# Side-chain replacements in a minibinder against a Bacteroidota Tyr recombinase domain

The target was a Tyr recombinase domain-containing protein from Bacteroidota, and the sequence used may represent one domain of it. The site was largely helical, with a nonpolar patch around F23, I68 and I72, charged residues such as K16, K19 and D71 nearby, and a C-terminal segment ending in a loop.

Target sequence: MNEAELVKLFNSLPNKKHKAMLFTAYSAGLRVSEIVALKIRDIDSKRMQLFIEKAKGKKDRYVNLSPILLDILRNYVKTYIPKPKVCLFESEQTGTSYPTRTVQQIFNNAKHKAGIRKEIGVHSLRHSFATHLLDKGTDIRYI

Starting binder sequence: HHHHEDEEEIEELAAALETHYKIALLTASALGSPRIEAYIRRAYRNARTYLRVRREYGGSVSPEELRRRVEEAIRRQ

Backbone model:
């Protein structure tokens, strides 16, 4: 997926929760299974880390938390209605985490709206080396 | 002599920076937060300054000196 297509895909997401959710997967390089399991408590602003709880016998891991991502997530949690309580991204239908299949549907619908015909899934969001560079602009010490 | 390879790498970084900037800004705008939009715009300006200084000096100076020049350039903007 090229750069112009990626921008079009994000612009085609129907609501701000879905934008924030897929932006998190893109920015932090998360798998679909990891993003649906992410909790508000997993955000560690003191250490600037996201805690990624293990799935299916894998070990827990931490990923670096982008300052830009932190600000976006704080604003989302503070202002979104209904407010998330435990899961960072709640299904409004169930009040609990999204099924992974639902996140894949959200991605596919936005992809089709953007006119992207490639056979690609949510996993295509995980690779952005530019994320580190924009974060360098937030604090020169990261350089 | 690293000028061609450095130039291509810097152009790739600049294109990727543009993409990430646009996506971050779209996401912040959807949340309706002018403060976060301003923060993203400032981060983008600083990252552009890093690339400019790196293009000018990157192969000619140590990493520590490059950082110092970037810090100075950001302070002046």

The binder had 77 residues and three helices. Each mutant was made from the best design so far, the incumbent, and compared with it. All structures and binding effects were computed, and none was measured experimentally.

## The helix 1 face and the C-terminal segment of the target

Y21I + R42L was predicted to weaken binding severely. In the starting design, binder Y21 had only grazed target L134, and binder R42 had grazed target G137. The mutant could not be placed reliably on the target. Such marginal contacts did not explain the loss, and the starting design remained the incumbent.

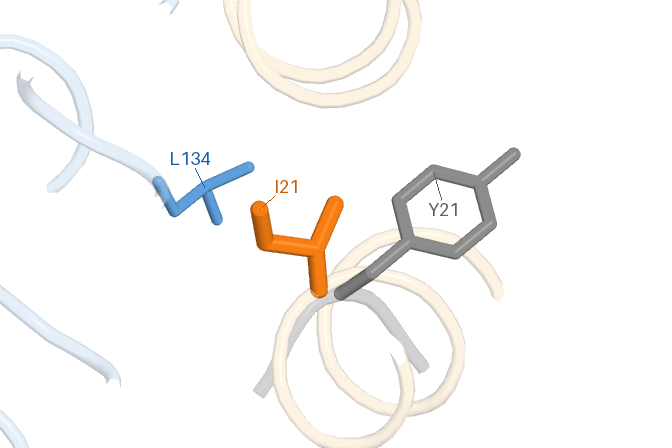
Y21I near target L134, with the mutant overlaid on the earlier pose; in all close-ups the old side chain is gray, the new one orange and target residues blue. Each close-up shows one of several predicted models, with close polar atoms joined by dashes; the description keeps to bonds found in a majority of the models.

The binder bearing A24Y + R42K was predicted to engage the target far less tightly than the incumbent. Binder A24 had rested against target F23, where a tyrosine ring may have lacked room, and no dependable complex emerged. However, this mutant and the previous one both lost binder R42, so a role for that arginine could not be excluded.

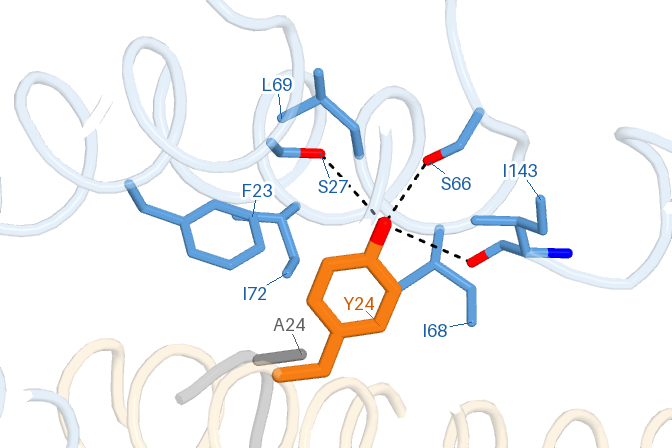
A24Y among target F23, S27, I68 and I72.

A24S + E71S tended to leave computed binding alone. Serine in helix 1 kept the contact with target F23, consistent with room for a small side chain, while S71 in helix 3 gave up the glutamate's contact with target I140. The pose shifted, bringing binder Y21 against target I68 and loosening binder H20 from target Y26 and T131. Neither replacement was kept.

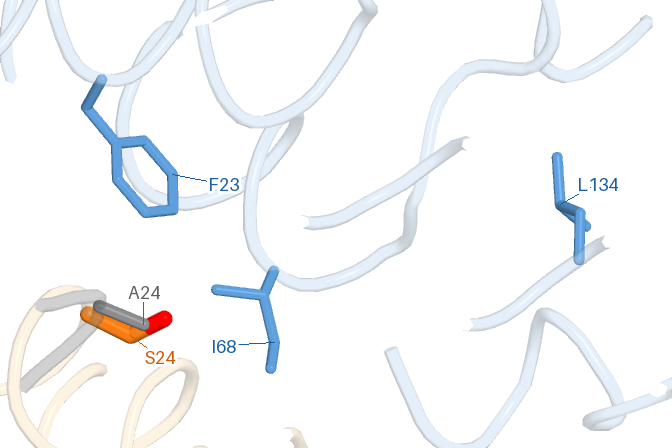
A24S beside target F23, I68 and L134.

Per the model, R67L + V70A probably left recognition intact. Binder R67 in helix 3 had brushed target I140, R141 and I143, whereas leucine brushed only target Y142. Shortening binder V70 removed its contact with target I140, and the pose moved. These helix 3 contacts appeared to contribute little, and the incumbent stood.

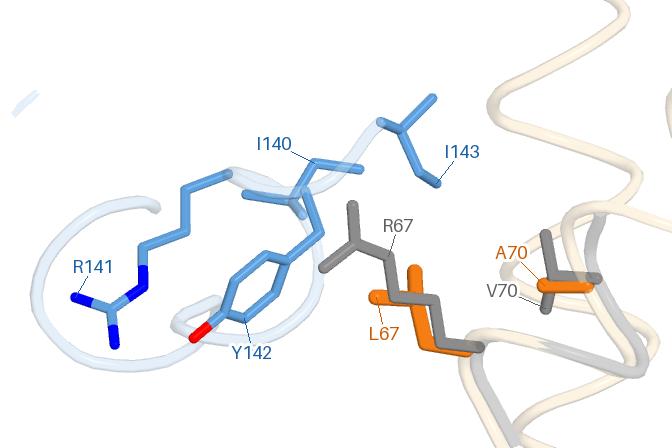
R67L + V70A facing target I140, R141, Y142 and I143.

For H20L + T27E, predicted binding deteriorated sharply, and the model found no credible arrangement of the complex. Binder H20 had hydrogen-bonded to target Y26, which leucine cannot do with its side chain. Binder T27 had lain against target K19, F23 and I72. Burying a carboxylate in that mostly nonpolar setting would plausibly be costly despite the nearby lysine, but the two effects were not separated.

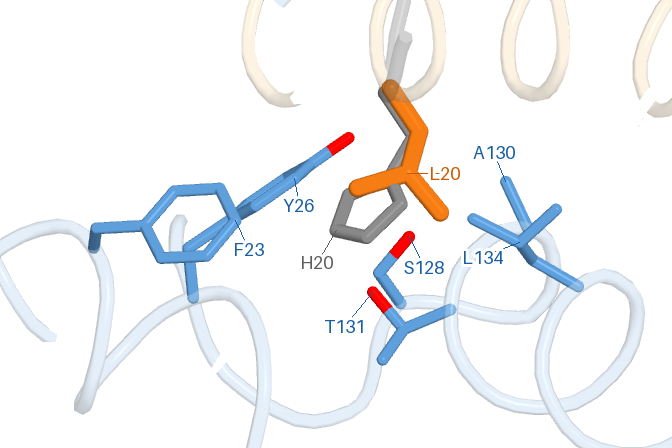
H20L near target F23, Y26, T131 and L134.

## Helix 2 and the end of helix 1

The binder bearing Y39R was predicted to engage the target more tightly than the incumbent. In helix 2, the tyrosine had spread across target P67, I68, D71 and T138. Arginine concentrated on target D71 and formed a salt bridge, suggesting that a complementary charge suited this acidic spot better than a broad aromatic contact. Elsewhere, binder L26 reached target F10, while binder H20 lost its hydrogen bond to target Y26. This mutant became the incumbent.

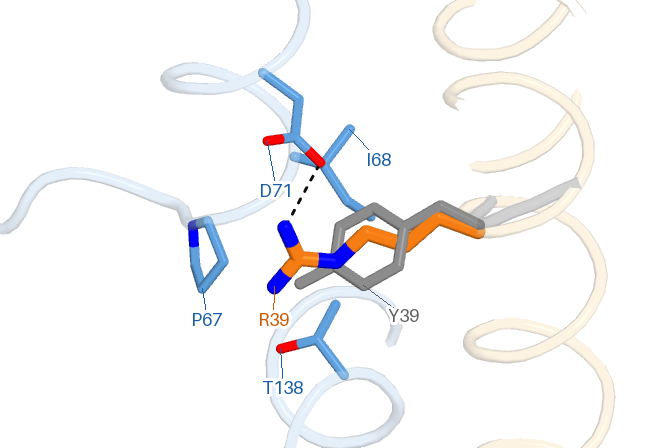
Y39R with target P67, I68, D71 and T138.

L26G tended to worsen computed binding. The leucine in helix 1 had covered target F10 and N11, and glycine made no lasting contact. Lost nonpolar surface was a likely cause, possibly compounded by the low helix propensity of glycine. Binder H20 regained its hydrogen bond to target Y26, but this did not compensate, and L26 was retained.

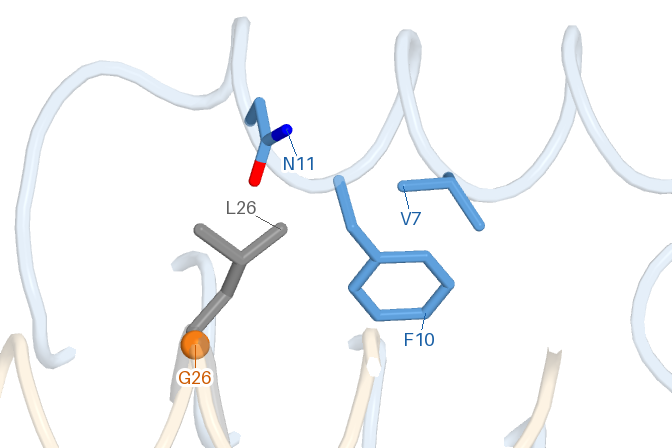
L26G opposite target V7, F10 and N11.

According to the model, L13E + A30G probably preserved recognition. Binder L13 had made only glancing contact with target L133, and glutamate made none consistently. Binder A30 had sat against target K16 and K19, whereas glycine just reached K16. Both helix 1 positions appeared peripheral, and the pair was not adopted.

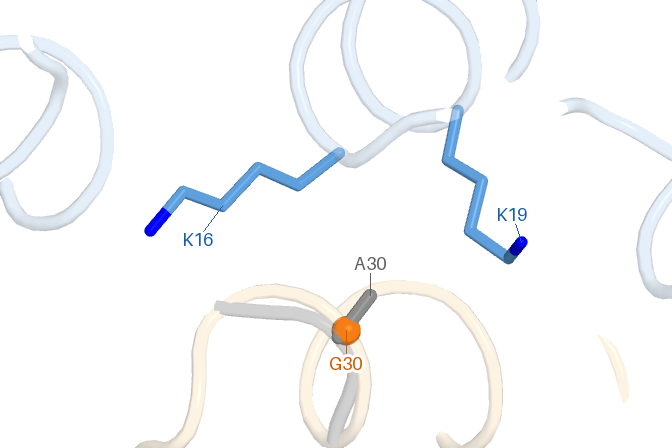
A30G beside target K16 and K19.

With L31R, predicted binding fell steeply. The leucine at the end of helix 1 had nestled among target K16, I72 and Y76, but arginine retained only K16. It thus gave up nonpolar contacts and put a positive charge beside a lysine, either of which could account for the loss. In contrast to binder R39, it found no acidic partner. The incumbent kept L31.

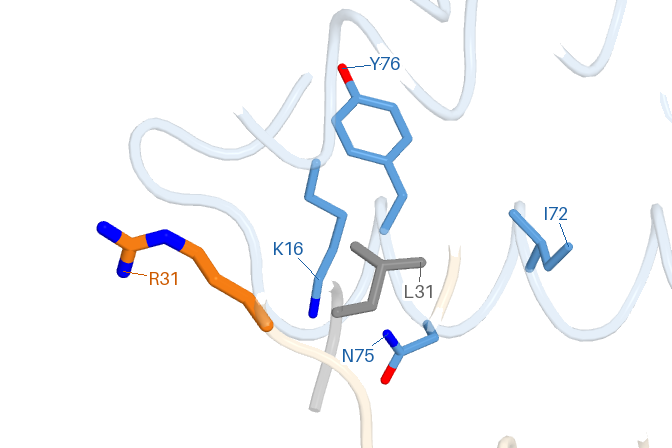
L31R among target K16, I72, N75 and Y76.

## The patch around target F23

The binder bearing A24V was expected to engage the target about as tightly as the incumbent. Valine kept the alanine's contact with target F23 and added target I68. The pose shifted, so that binder L13 and A16 gained target L133 while binder H20 lost target F23. These changes may have offset each other, and A24 stayed.

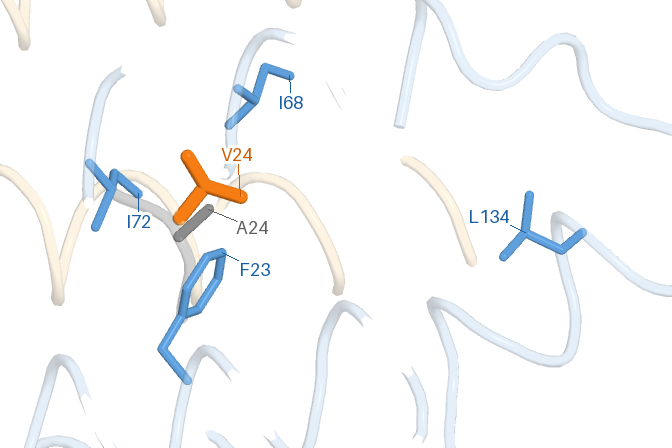
A24V with target F23, I68, I72 and L134.

H20F + A30G tended to leave modelled binding unchanged. Binder H20 had contacted target F23, Y26 and L134. In a shifted pose, phenylalanine lay among target F23, S27, I68, F129 and I143, while binder G30 only skimmed target K16 and K19. The wider nonpolar contact brought no net gain, perhaps because binder L26 lost target F10 and binder E18 approached the like-charged target E3. The incumbent was unchanged.

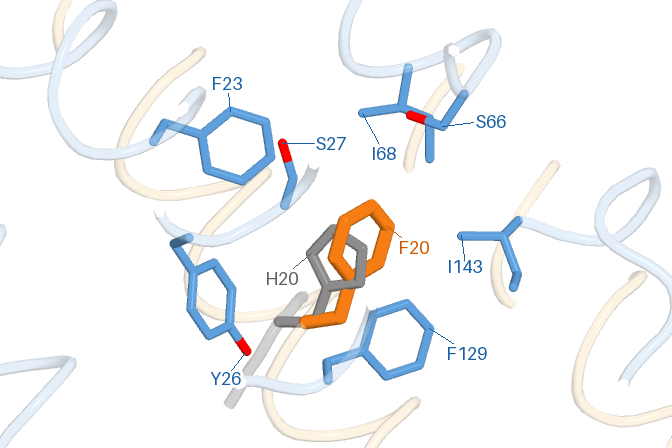
H20F among target F23, Y26, S27, I68, F129 and I143.

Per the model, T27V + I36L probably enhanced recognition. Both positions kept their partners: target K19, A20, F23 and I72 for binder V27, and target D71, I72 and N75 for binder L36 in helix 2. Valine exchanges the threonine hydroxyl for a methyl group, which may suit the nonpolar patch, and leucine generally favors a helix more than isoleucine does. The pose also shifted, restoring the hydrogen bond from binder H20 to target Y26. Neither replacement could be credited alone, and both joined Y39R in the new incumbent.

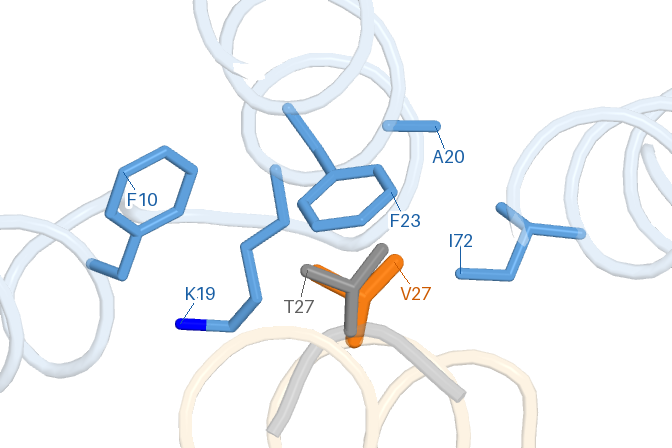
T27V with target F10, K19, A20, F23 and I72.

For H20F + R67Q, predicted binding held steady. Binder H20 had by then formed hydrogen bonds to target Y26 and the backbone of target I143. Phenylalanine gave these up for the same broad contacts it had made before, apparently an even trade. Glutamine at binder position 67 still touched target R141 and removed a pairing of like charges, although binder E18 again neared target E3. The pair was not carried forward.

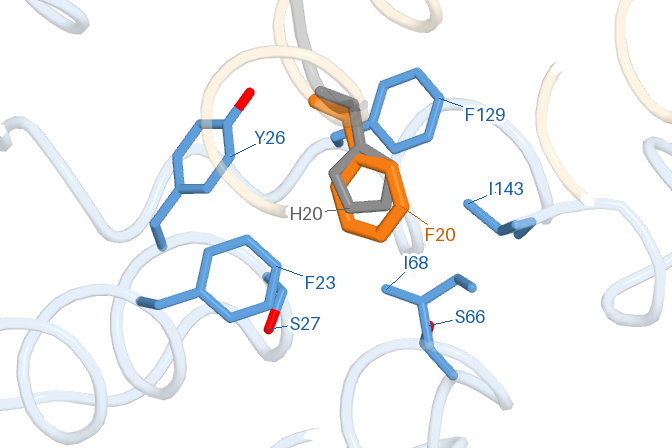
H20F surrounded by target F23, Y26, S27, I68, F129 and I143.

## The margins and center of the site

The binder bearing L26I was predicted to bind about as well as the incumbent. In this pose the leucine contacted only target N11, whereas isoleucine also reached target V7, F10 and K19. Together with the glycine result, this suggested that an aliphatic side chain was useful here but that added contacts need not help. L26 was retained.

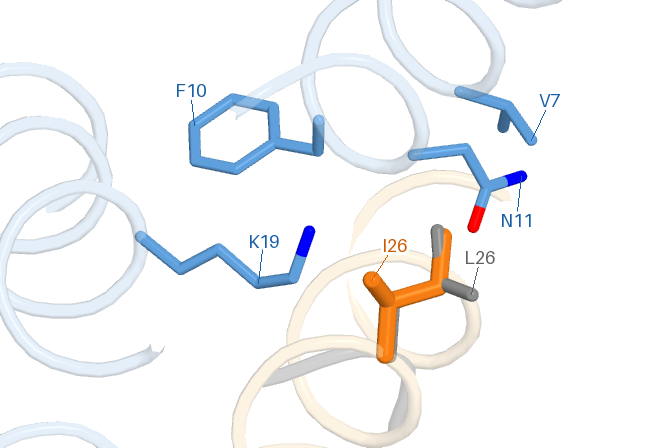
L26I facing target V7, F10, N11 and K19.

L36Y + E71H tended to weaken computed binding. Tyrosine at binder position 36 kept target D71 and N75 but exchanged the nonpolar target I72 for R74. Binder E71 had come to form a salt bridge with target R141, which histidine did not replace, and the hydrogen bonding of binder H20 was also disturbed. Either replacement could have been responsible, since the tolerated E71S mutant predated that salt bridge. The incumbent stood.

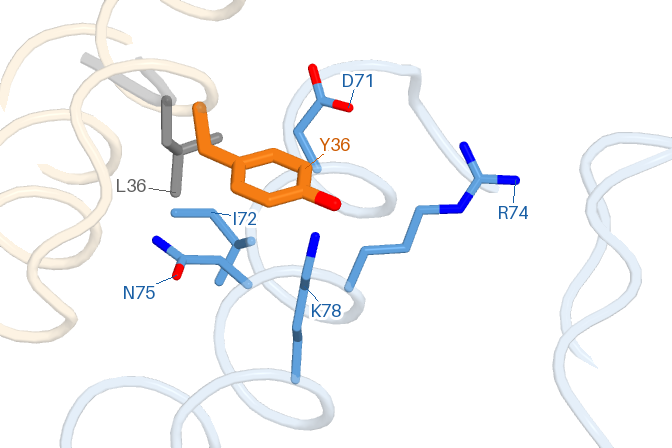
L36Y near target D71, I72, R74, N75 and K78.

Per the model, V27K + R54L probably impaired recognition severely, leaving no trustworthy bound structure. Lysine at binder position 27 would bring a long, charged side chain into the nonpolar patch, close to target K19. Leucine at position 54 in helix 2 could not supply the arginine's hydrogen bond to the backbone of target K136. The outcome echoed that of the T27E mutant, although neither charge was tested alone. Both replacements were rejected.

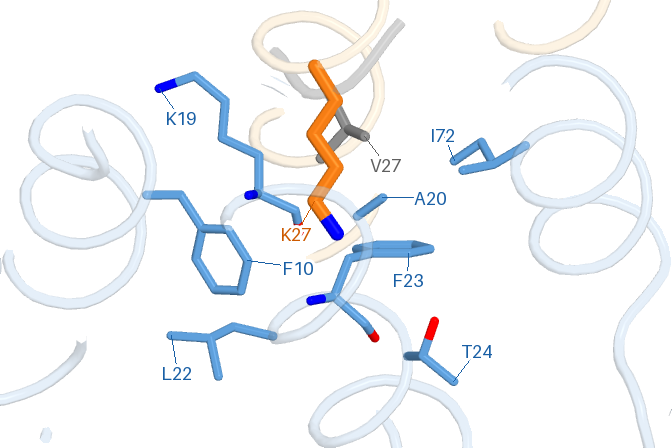
V27K overlaid on the earlier pose, among target F10, K19, A20, F23 and I72.

## The complete interface

The best design carried T27V + I36L + Y39R. It was predicted to bind far better than the starting design, and its interface was modelled with confidence.

Final binder sequence: HHHHEDEEEIEELAAALETHYKIALLVASALGSPRLEARIRRAYRNARTYLRVRREYGGSVSPEELRRRVEEAIRRQ

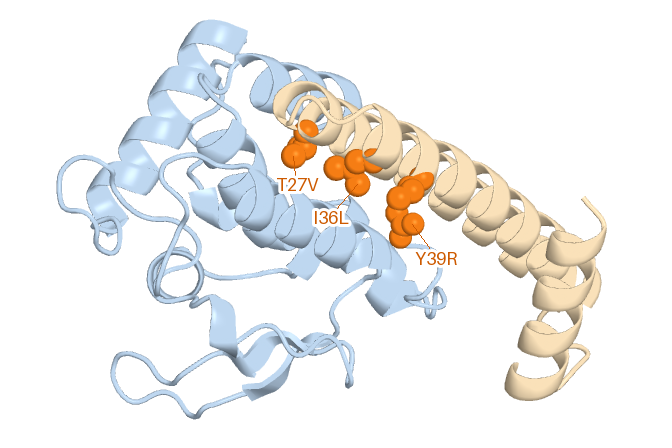
The final complex, with the target in pale blue, the binder in pale orange and the side chains that differ from the start as orange spheres.

The predictions favored a nonpolar helix 1 face over target F23 and I72. Binder position 27 did best with valine, and position 24 accepted alanine, serine or valine. Leucine suited position 31, against target Y76, and position 26 took leucine or isoleucine. Position 20 accommodated either a hydrogen-bonding histidine or a phenylalanine. Binder I23 and I40 also lay on the patch but were never varied.

On helix 2, the predictions favored arginine at position 39, paired with target D71, and leucine at position 36, against target I72. Binder R54 and E71 made polar contacts with the target's C-terminal segment, though their individual value was unresolved. Positions 13, 30, 67 and 70 appeared tolerant.

The clearest replacements to avoid were arginine at binder position 31 and glycine at position 26. Evidence from paired replacements also argued, less firmly, against a charge at position 27, tyrosine at position 24 or 36, and the loss of binder R42.